# Sequence changes in a 76-residue minibinder against an HPt domain-containing protein from Heliomicrobium

Target, an HPt domain-containing protein from Heliomicrobium (possibly one domain of it): MSFVLSEAAASLMLTPEEFREALAIFFEEAENTLAGIDEALPNGDGKALKALLHDLKGSAFNFRVDDVGEMARSLEACALSGDLEQICRELPNLRGELARIKALVDL

Starting binder: MSEEEFARVVRVLSVALFDKNQKLRYHLSEGELSEEEVFNKTVKAIMRLYKLSEEEAKEVARVHVKAMKAYIKAHQ

A model of the two together, with the target as the first chain:
Amino acid sequence: MSFVLSEAAASLMLTPEEFREALAIFFEEAENTLAGIDEALPNGDGKALKALLHDLKGSAFNFRVDDVGEMARSLEACALSGDLEQICRELPNLRGELARIKALVDL
Amino acid sequence: MSEEEFARVVRVLSVALFDKNQKLRYHLSEGELSEEEVFNKTVKAIMRLYKLSEEEAKEVARVHVKAMKAYIKAHQ
């Protein structure tokens, strides 16, 4: 379950260097998505939260960043049930995992 | 750009733009966006993500839009 750059790259038929370029794009888009979540949370916009977390979930799994994908899946369920407080509590863990992987691949 | 560099960029962008391409494919298949609109949006995305000339980005976008159309046809 833990992220390994060479294995993730191979599963996508990319070299590690090609995959690192793709990951840079993923991280930029993930940051944009997280900014949208930060905006939706104080407004209580559960619909926006669900859509943003759904997008992050799909993107994370596509890039083999599976732990982030699972966290996003869990938070999407929270958005659906209206548990915005849980999203606030757990979002830092998701951000921490993104930062860990970004540092691990030298981005 | 060389043929090798072009193929490399297409491979990387196929992964990096997968979710966006899925949304554009849906809108194209439903007639909500024209092929030209989808192409233009794809060019803009490529230029934002890579430091390519507009002409290079258009060549990459043509490959992506062609793949979108083939996908739609195969899944009708």

The structures and effects described here were computed from modelled interfaces, and none was measured by experiment.

## Helix 1 beside the target's Asn62

The first round introduced A16V/F18R/D19Y, all in helix 1 of the binder. After A16V/F18R/D19Y, the binder was predicted to bind tighter, and the trio became the baseline. Ala16 had touched only the target's Ile25, whereas Val16 packed against Ala22, Ile25 and Phe63. Phe18 had lain against the target's Asn62, and Arg18 hydrogen-bonded to it. Asp19 gave up a side-chain hydrogen bond to the backbone of the target's Ser59, and Tyr19 held no lasting contact. The larger nonpolar surface at 16 may have helped, but the three substitutions were not separated.

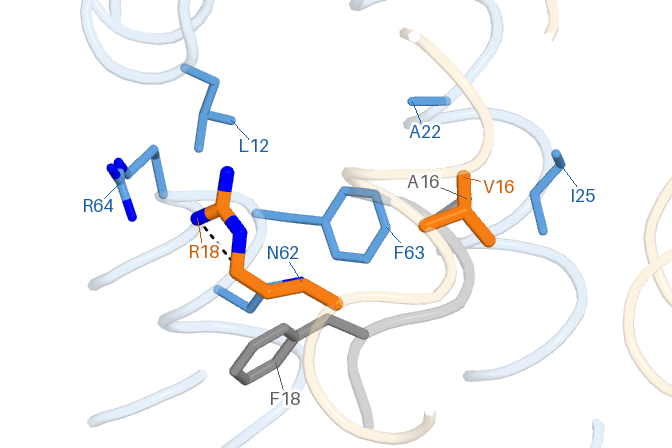
Close-up of A16V and F18R, with the old side chains in gray, the new ones in orange, and the target's Leu12, Ala22, Ile25, Asn62, Phe63 and Arg64 in blue. These views use one predicted model apiece and draw its polar contacts as dashes; the text goes by what most predictions agree on, which may be fewer bonds.

The next round tested R18Y alone. Binding to the target, given R18Y, was predicted to drop, so Arg18 stayed. Tyr18 still packed against the target's Asn62 but no longer hydrogen-bonded to it. Losing that polar contact is a plausible reason for the decline.

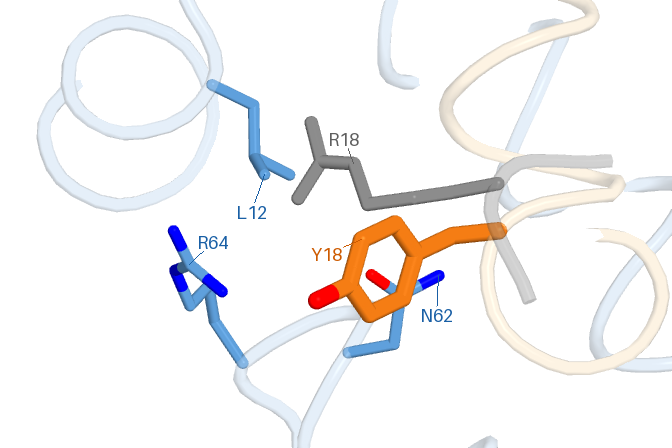
Close-up of R18Y, with the target's Leu12, Asn62 and Arg64.

## The target's Glu18, Glu21, Ala22 and Ile25

This round replaced a helix 1 valine through V12H. Incorporating V12H was predicted to reduce affinity sharply, and the baseline was kept. Val12 had packed against the target's Glu18 and Ala22. His12 could not be placed reliably, so its own contacts are unknown. A polar ring may simply have been a poor substitute for a compact nonpolar side chain beside Ala22.

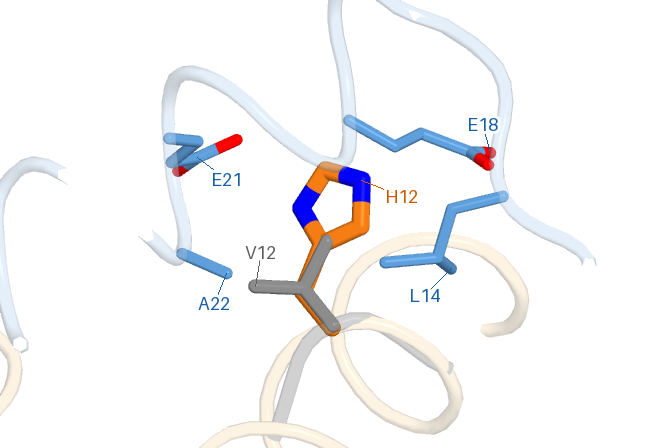
Close-up of V12H, laid onto the earlier design's pose, with the target's Leu14, Glu18, Glu21 and Ala22.

Helix 2 came next, with Y50L. After Y50L, the binder was predicted to bind more loosely, and Tyr50 was retained. Tyr50 had hydrogen-bonded to the target's Glu21 and packed against both Glu21 and Ile25. The placement of Leu50 was uncertain, but a leucine side chain cannot form a hydrogen bond, which may account for the loss.

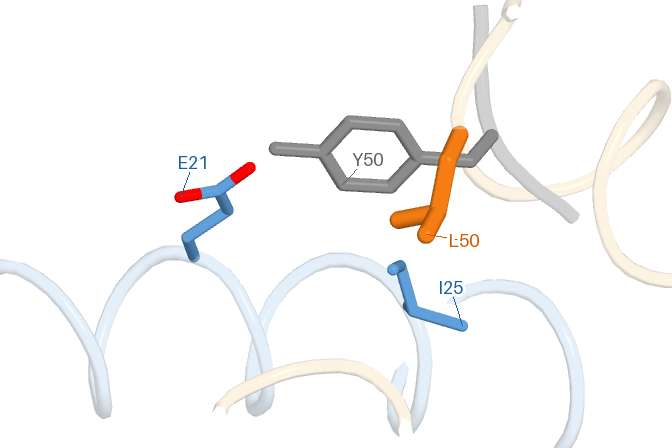
Close-up of Y50L, with the target's Glu21 and Ile25.

The following round returned to position 12 with V12I. Binding to the target, given V12I, was predicted to rise, and Ile12 entered the baseline. It kept the contacts of Val12 with the target's Glu18 and Ala22 and added packing against Glu21. This came despite the loss of Arg18's hydrogen bond to the target's Asn62. The extra nonpolar surface of isoleucine is the likely reason.

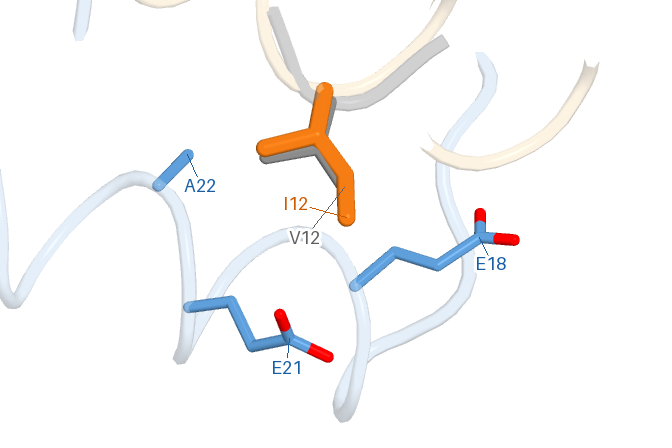
Close-up of V12I, with the target's Glu18, Glu21 and Ala22.

## Binder positions 13 and 41

This round combined L13G in helix 1 with K41E in helix 2. Incorporating L13G/K41E was predicted to boost affinity, and both substitutions were carried forward. None of the old or new side chains had a steady target contact. The differences appeared elsewhere: Arg18 regained its hydrogen bond to the target's Asn62 but lost its packing there, while Tyr19 hydrogen-bonded to the backbone of the target's Asp55 and packed against Ser59. Leu49 of the binder meanwhile lost contact with the target's Ile25 and Glu29. These contacts do not show why the pair helped, or which member mattered.

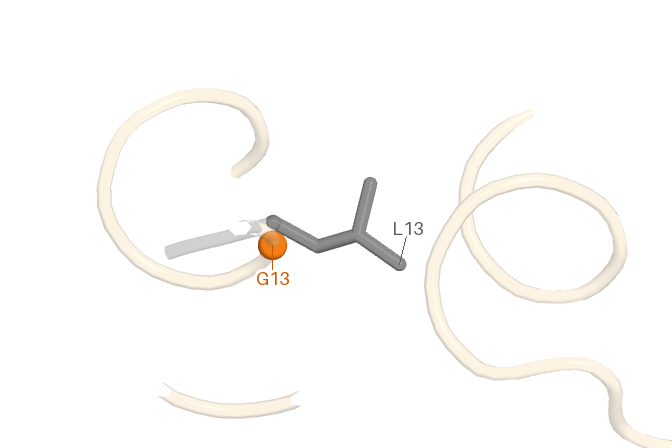
Close-up of L13G, with no target residue near enough to be drawn.

## From the target's Leu14 to its Ala51

The next set, V15M/H27R/E32M, spanned helix 1 and the loop after it. After V15M/H27R/E32M, the binder was predicted to bind much more loosely, and the baseline stood. Val15 had packed against the target's Leu12, Leu14 and Phe63, and its backbone had hydrogen-bonded to Asn62. Met15 lost Leu14 and that hydrogen bond but reached Phe19. Arg27 formed a salt bridge with the target's Asp55, which His27 had contacted through packing and a hydrogen bond. Met32 packed against Ala51, where Glu32 had made only marginal contact. With two of the three positions keeping or gaining contact, the longer, more flexible methionine at 15 is one possible culprit, though nothing isolated it.

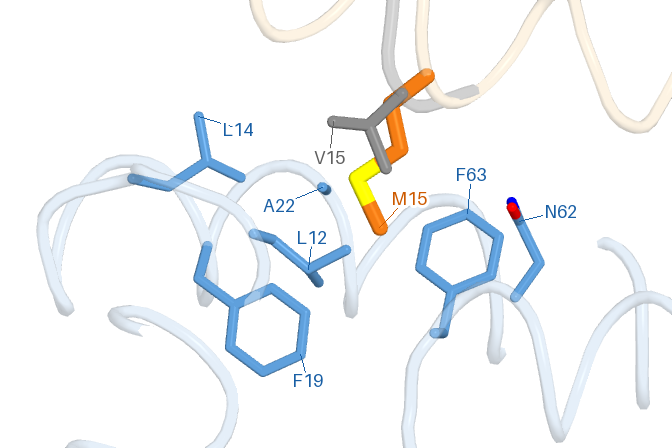
Close-up of V15M, with the target's Leu12, Leu14, Phe19, Ala22, Asn62 and Phe63.

A single charge reversal followed near the start of helix 1: R8E. Binding to the target, given R8E, was predicted to drop steeply, and Arg8 was kept. Arg8 had packed against the target's Glu18 and formed a salt bridge with Glu21. Glu8 had no dependable placement, but a negative side chain facing two acids would be expected to meet repulsion instead of attraction.

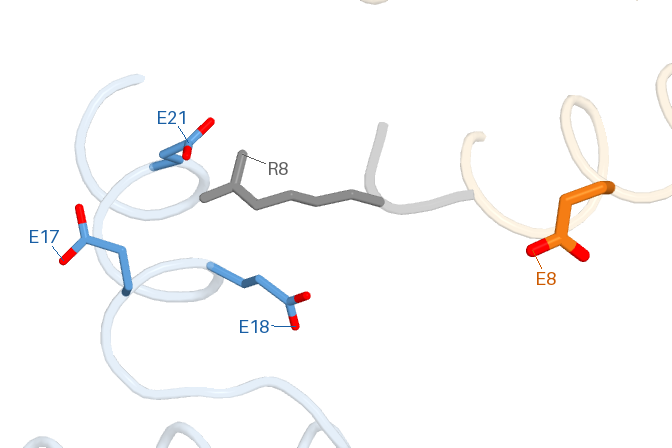
Close-up of R8E, laid onto the earlier design's pose, with the target's Glu17, Glu18 and Glu21.

The loop was then changed by E32L alone. Incorporating E32L was predicted to boost affinity, and Leu32 joined the baseline. Both the old and new side chains made only slight contact with the target's Ala51, so the contacts explain little. Replacing a charge with a nonpolar side chain near that alanine may have been favorable.

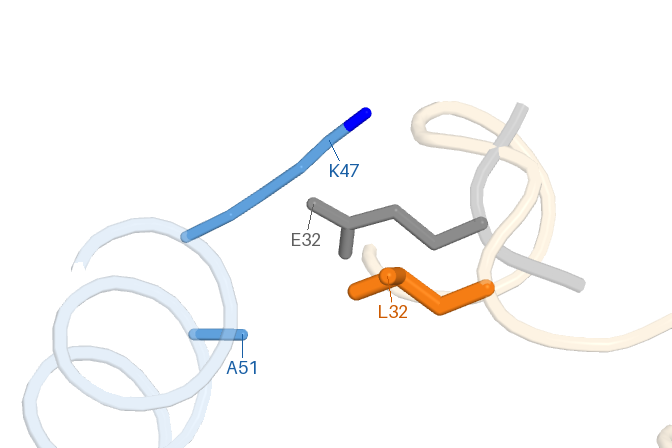
Close-up of E32L, with the target's Lys47 and Ala51.

## The polar surface around Asp55, Ser59 and Asn62

Three helix 1 substitutions were made together here: R18K/Y19H/Y26L. After R18K/Y19H/Y26L, the binder was predicted to bind much more loosely, and none was kept. In the baseline, Arg18 hydrogen-bonded to the target's Asn62, although it lay near the like-charged Arg64. Tyr19 hydrogen-bonded to the backbone of Asp55 and packed against Gly58, Ser59 and Asn62. Tyr26 hydrogen-bonded to Lys50 and packed against Ala51 and His54. None of the replacements was confidently placed. Leucine at 26 could not have kept the hydrogen bond to Lys50, but its share of the loss is unknown.

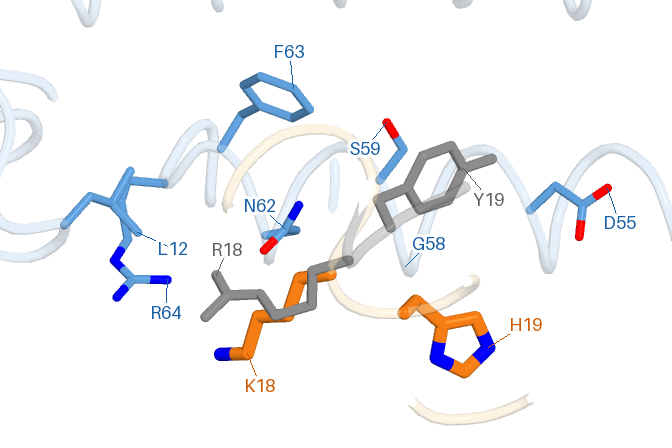
Close-up of R18K and Y19H, with the target's Leu12, Asp55, Gly58, Ser59, Asn62, Phe63 and Arg64.

The next round joined R8D/R18M/Y19S in helix 1 to R48Y in helix 2. Binding to the target, given R8D/R18M/Y19S/R48Y, was predicted to drop steeply, leaving the baseline unchanged. Asp8 sat near the like-charged Glu18 of the target, in place of Arg8's salt bridge with Glu21. Arg48 had formed a salt bridge with the target's Glu28, while Tyr48 only grazed Ile25. Met18 packed against Asn62, and Ser19 contacted Asn62 and Phe63. Gln22 of the binder also gained a hydrogen bond to Asn62. The loss of two salt bridges with target acids probably outweighed these contacts, though the four effects cannot be separated.

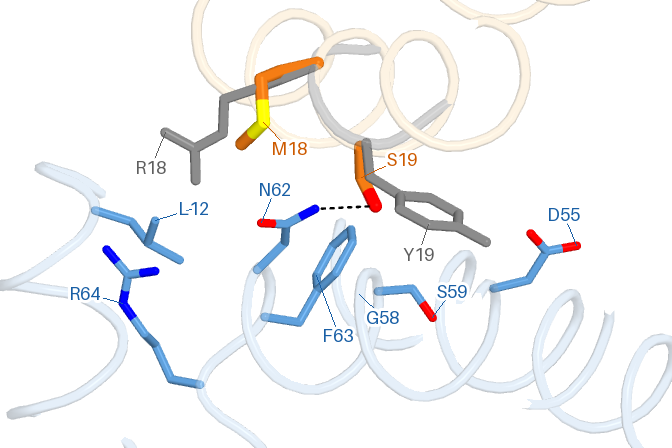
Close-up of R18M and Y19S, with the target's Leu12, Asp55, Gly58, Ser59, Asn62, Phe63 and Arg64.

Another helix 1 pair was I12Y/R18E. Incorporating I12Y/R18E was predicted to reduce affinity sharply, so Ile12 and Arg18 remained. Ile12 had packed against the target's Glu18, Glu21 and Ala22, and Arg18 had hydrogen-bonded to Asn62. Neither new side chain was reliably positioned. Tyrosine may have been too bulky for the space isoleucine occupied, but the pair does not reveal which change did more harm.

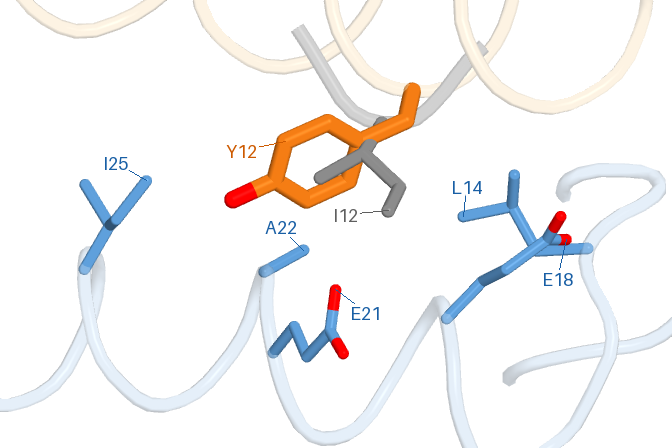
Close-up of I12Y, with the target's Leu14, Glu18, Glu21, Ala22 and Ile25.

## Across the acidic and nonpolar contacts

This round made three helix 1 substitutions, R8S/R11K/V15I. After R8S/R11K/V15I, the binder was predicted to bind more loosely, and the baseline held. Ser8 packed against and hydrogen-bonded to the target's Glu18, but Arg8's salt bridge with Glu21 was gone. Lys11 kept Arg11's salt bridge with Glu18 and added packing against Leu14. Ile15 exchanged contact with Leu14 for contact with Phe63, keeping Leu12 and the backbone hydrogen bond to Asn62. The missing charge at 8 could explain the decline, though the substitutions were tested only together.

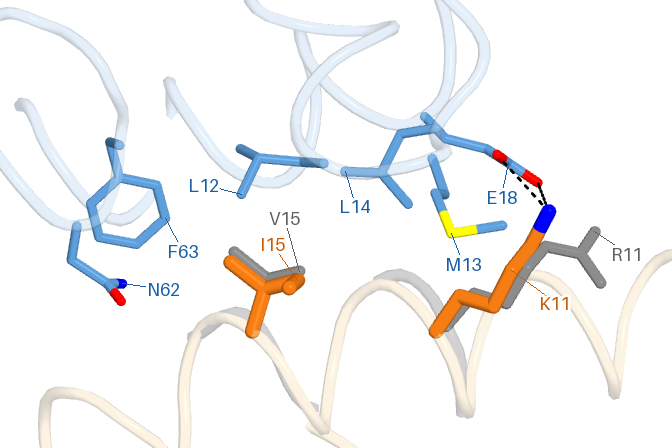
Close-up of R11K and V15I, with the target's Leu12, Met13, Leu14, Glu18, Asn62 and Phe63.

The next combination was R8E/Y19D in helix 1, Y50L in helix 2 and A67R in helix 3. Binding to the target, given R8E/Y19D/Y50L/A67R, was predicted to rise, and all four entered the baseline. Glu8 packed against the target's Glu18 but lay near the like charges of Glu18 and Glu21. Asp19 hydrogen-bonded to Ser59 and Asn62 and packed against Ser59 and Phe63, despite the nearby negative charge of Glu29. Positions 50 and 67 had no steady contact before or after. Elsewhere in the binder, Gln22 gained a hydrogen bond to Asn62 and Lys23 one to Ser59, while Arg18 and the backbone of Val15 lost theirs to Asn62. The new polar contacts may have contributed, but the gain is not clearly explained, and R8E alone had earlier looked harmful.

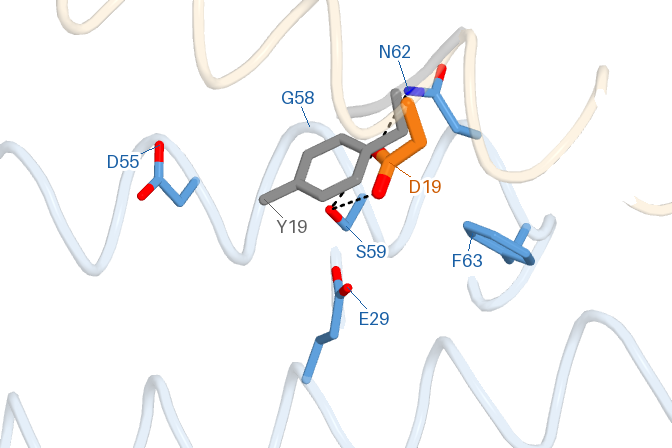
Close-up of Y19D, with the target's Glu29, Asp55, Gly58, Ser59, Asn62 and Phe63.

The following round combined E8R/V16I/D19N in helix 1 with R48E in helix 2. Incorporating E8R/V16I/D19N/R48E was predicted to reduce affinity sharply, and the baseline was retained. Arg8 regained its salt bridge with the target's Glu21, and Ile16 kept Val16's contacts with Ala22, Ile25 and Phe63. Asn19, however, only brushed Gly58, Ser59 and Asn62, and Glu48 lost Arg48's salt bridge with Glu28. The binding pose also shifted, costing Lys23 its contacts with Asp55 and Ser59. Reversing the charge at 48 is a plausible contributor, not an isolated cause.

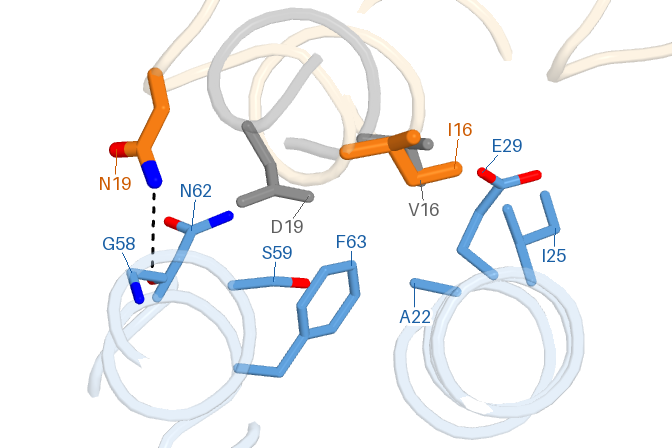
Close-up of V16I and D19N, with the target's Ala22, Ile25, Glu29, Gly58, Ser59, Asn62 and Phe63.

Two helix 1 positions changed in E8Y/Y26Q. After E8Y/Y26Q, the binder was predicted to bind much more loosely, and neither substitution was kept. Glu8 had packed against the target's Glu18, while Tyr26 had hydrogen-bonded to Lys50 and packed against Ala51 and His54. Neither replacement was confidently placed. Glutamine lacks the aromatic ring that packed there, which may have mattered, but the pair leaves the cause open.

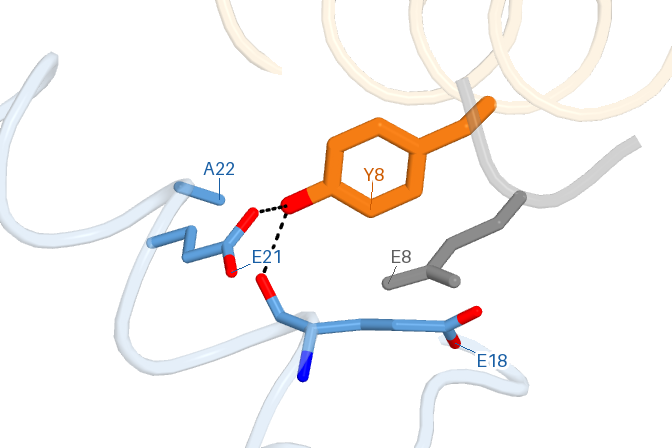
Close-up of E8Y, with the target's Glu18, Glu21 and Ala22.

## The selected design

The best design overall was the baseline set by R8E/Y19D/Y50L/A67R, predicted to bind far better than the starting binder.

Final binder: MSEEEFAEVVRIGSVVLRDKNQKLRYHLSEGLLSEEEVFNETVKAIMRLLKLSEEEAKEVARVHVKRMKAYIKAHQ

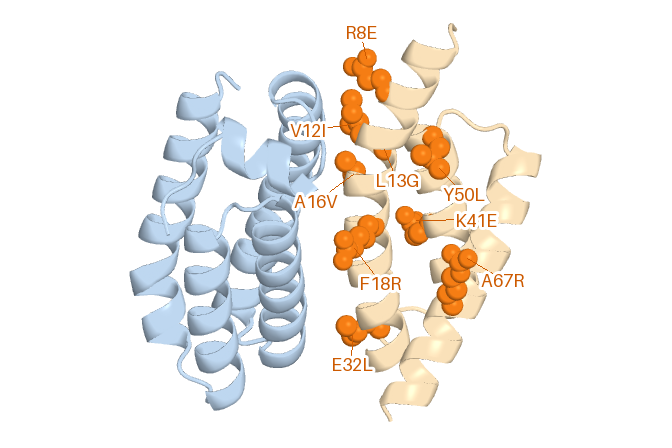
The whole final complex, with the target in pale blue, the binder in pale orange, and side chains that differ from the start as orange spheres.

## What this target wants from a binder

The predictions favor a helix 1 that places compact nonpolar side chains against the target's Leu14, Ala22, Ile25 and Phe63. Isoleucine was preferred to valine at 12, and histidine was strongly disfavored. Valine served at 15 and 16; larger replacements there appeared only in losing combinations, so their individual costs remain uncertain.

Around the target's acids, positive side chains are the natural match: Arg11 for Glu18, Lys20 and Lys23 for Glu29, and Arg48 for Glu28. Position 8 is unsettled, since R8E hurt alone yet belonged to a winning set.

Near Ser59 and Asn62, position 19 suited a polar side chain able to hydrogen-bond, with aspartate in the final design. Arginine outperformed tyrosine at 18. Tyr26 looks worth keeping for Lys50, Ala51 and His54, though it was replaced only alongside other residues. Leucine was favored over glutamate at 32. The main things to avoid are polar rings at 12 and, more tentatively, the loss of positive charge at 48.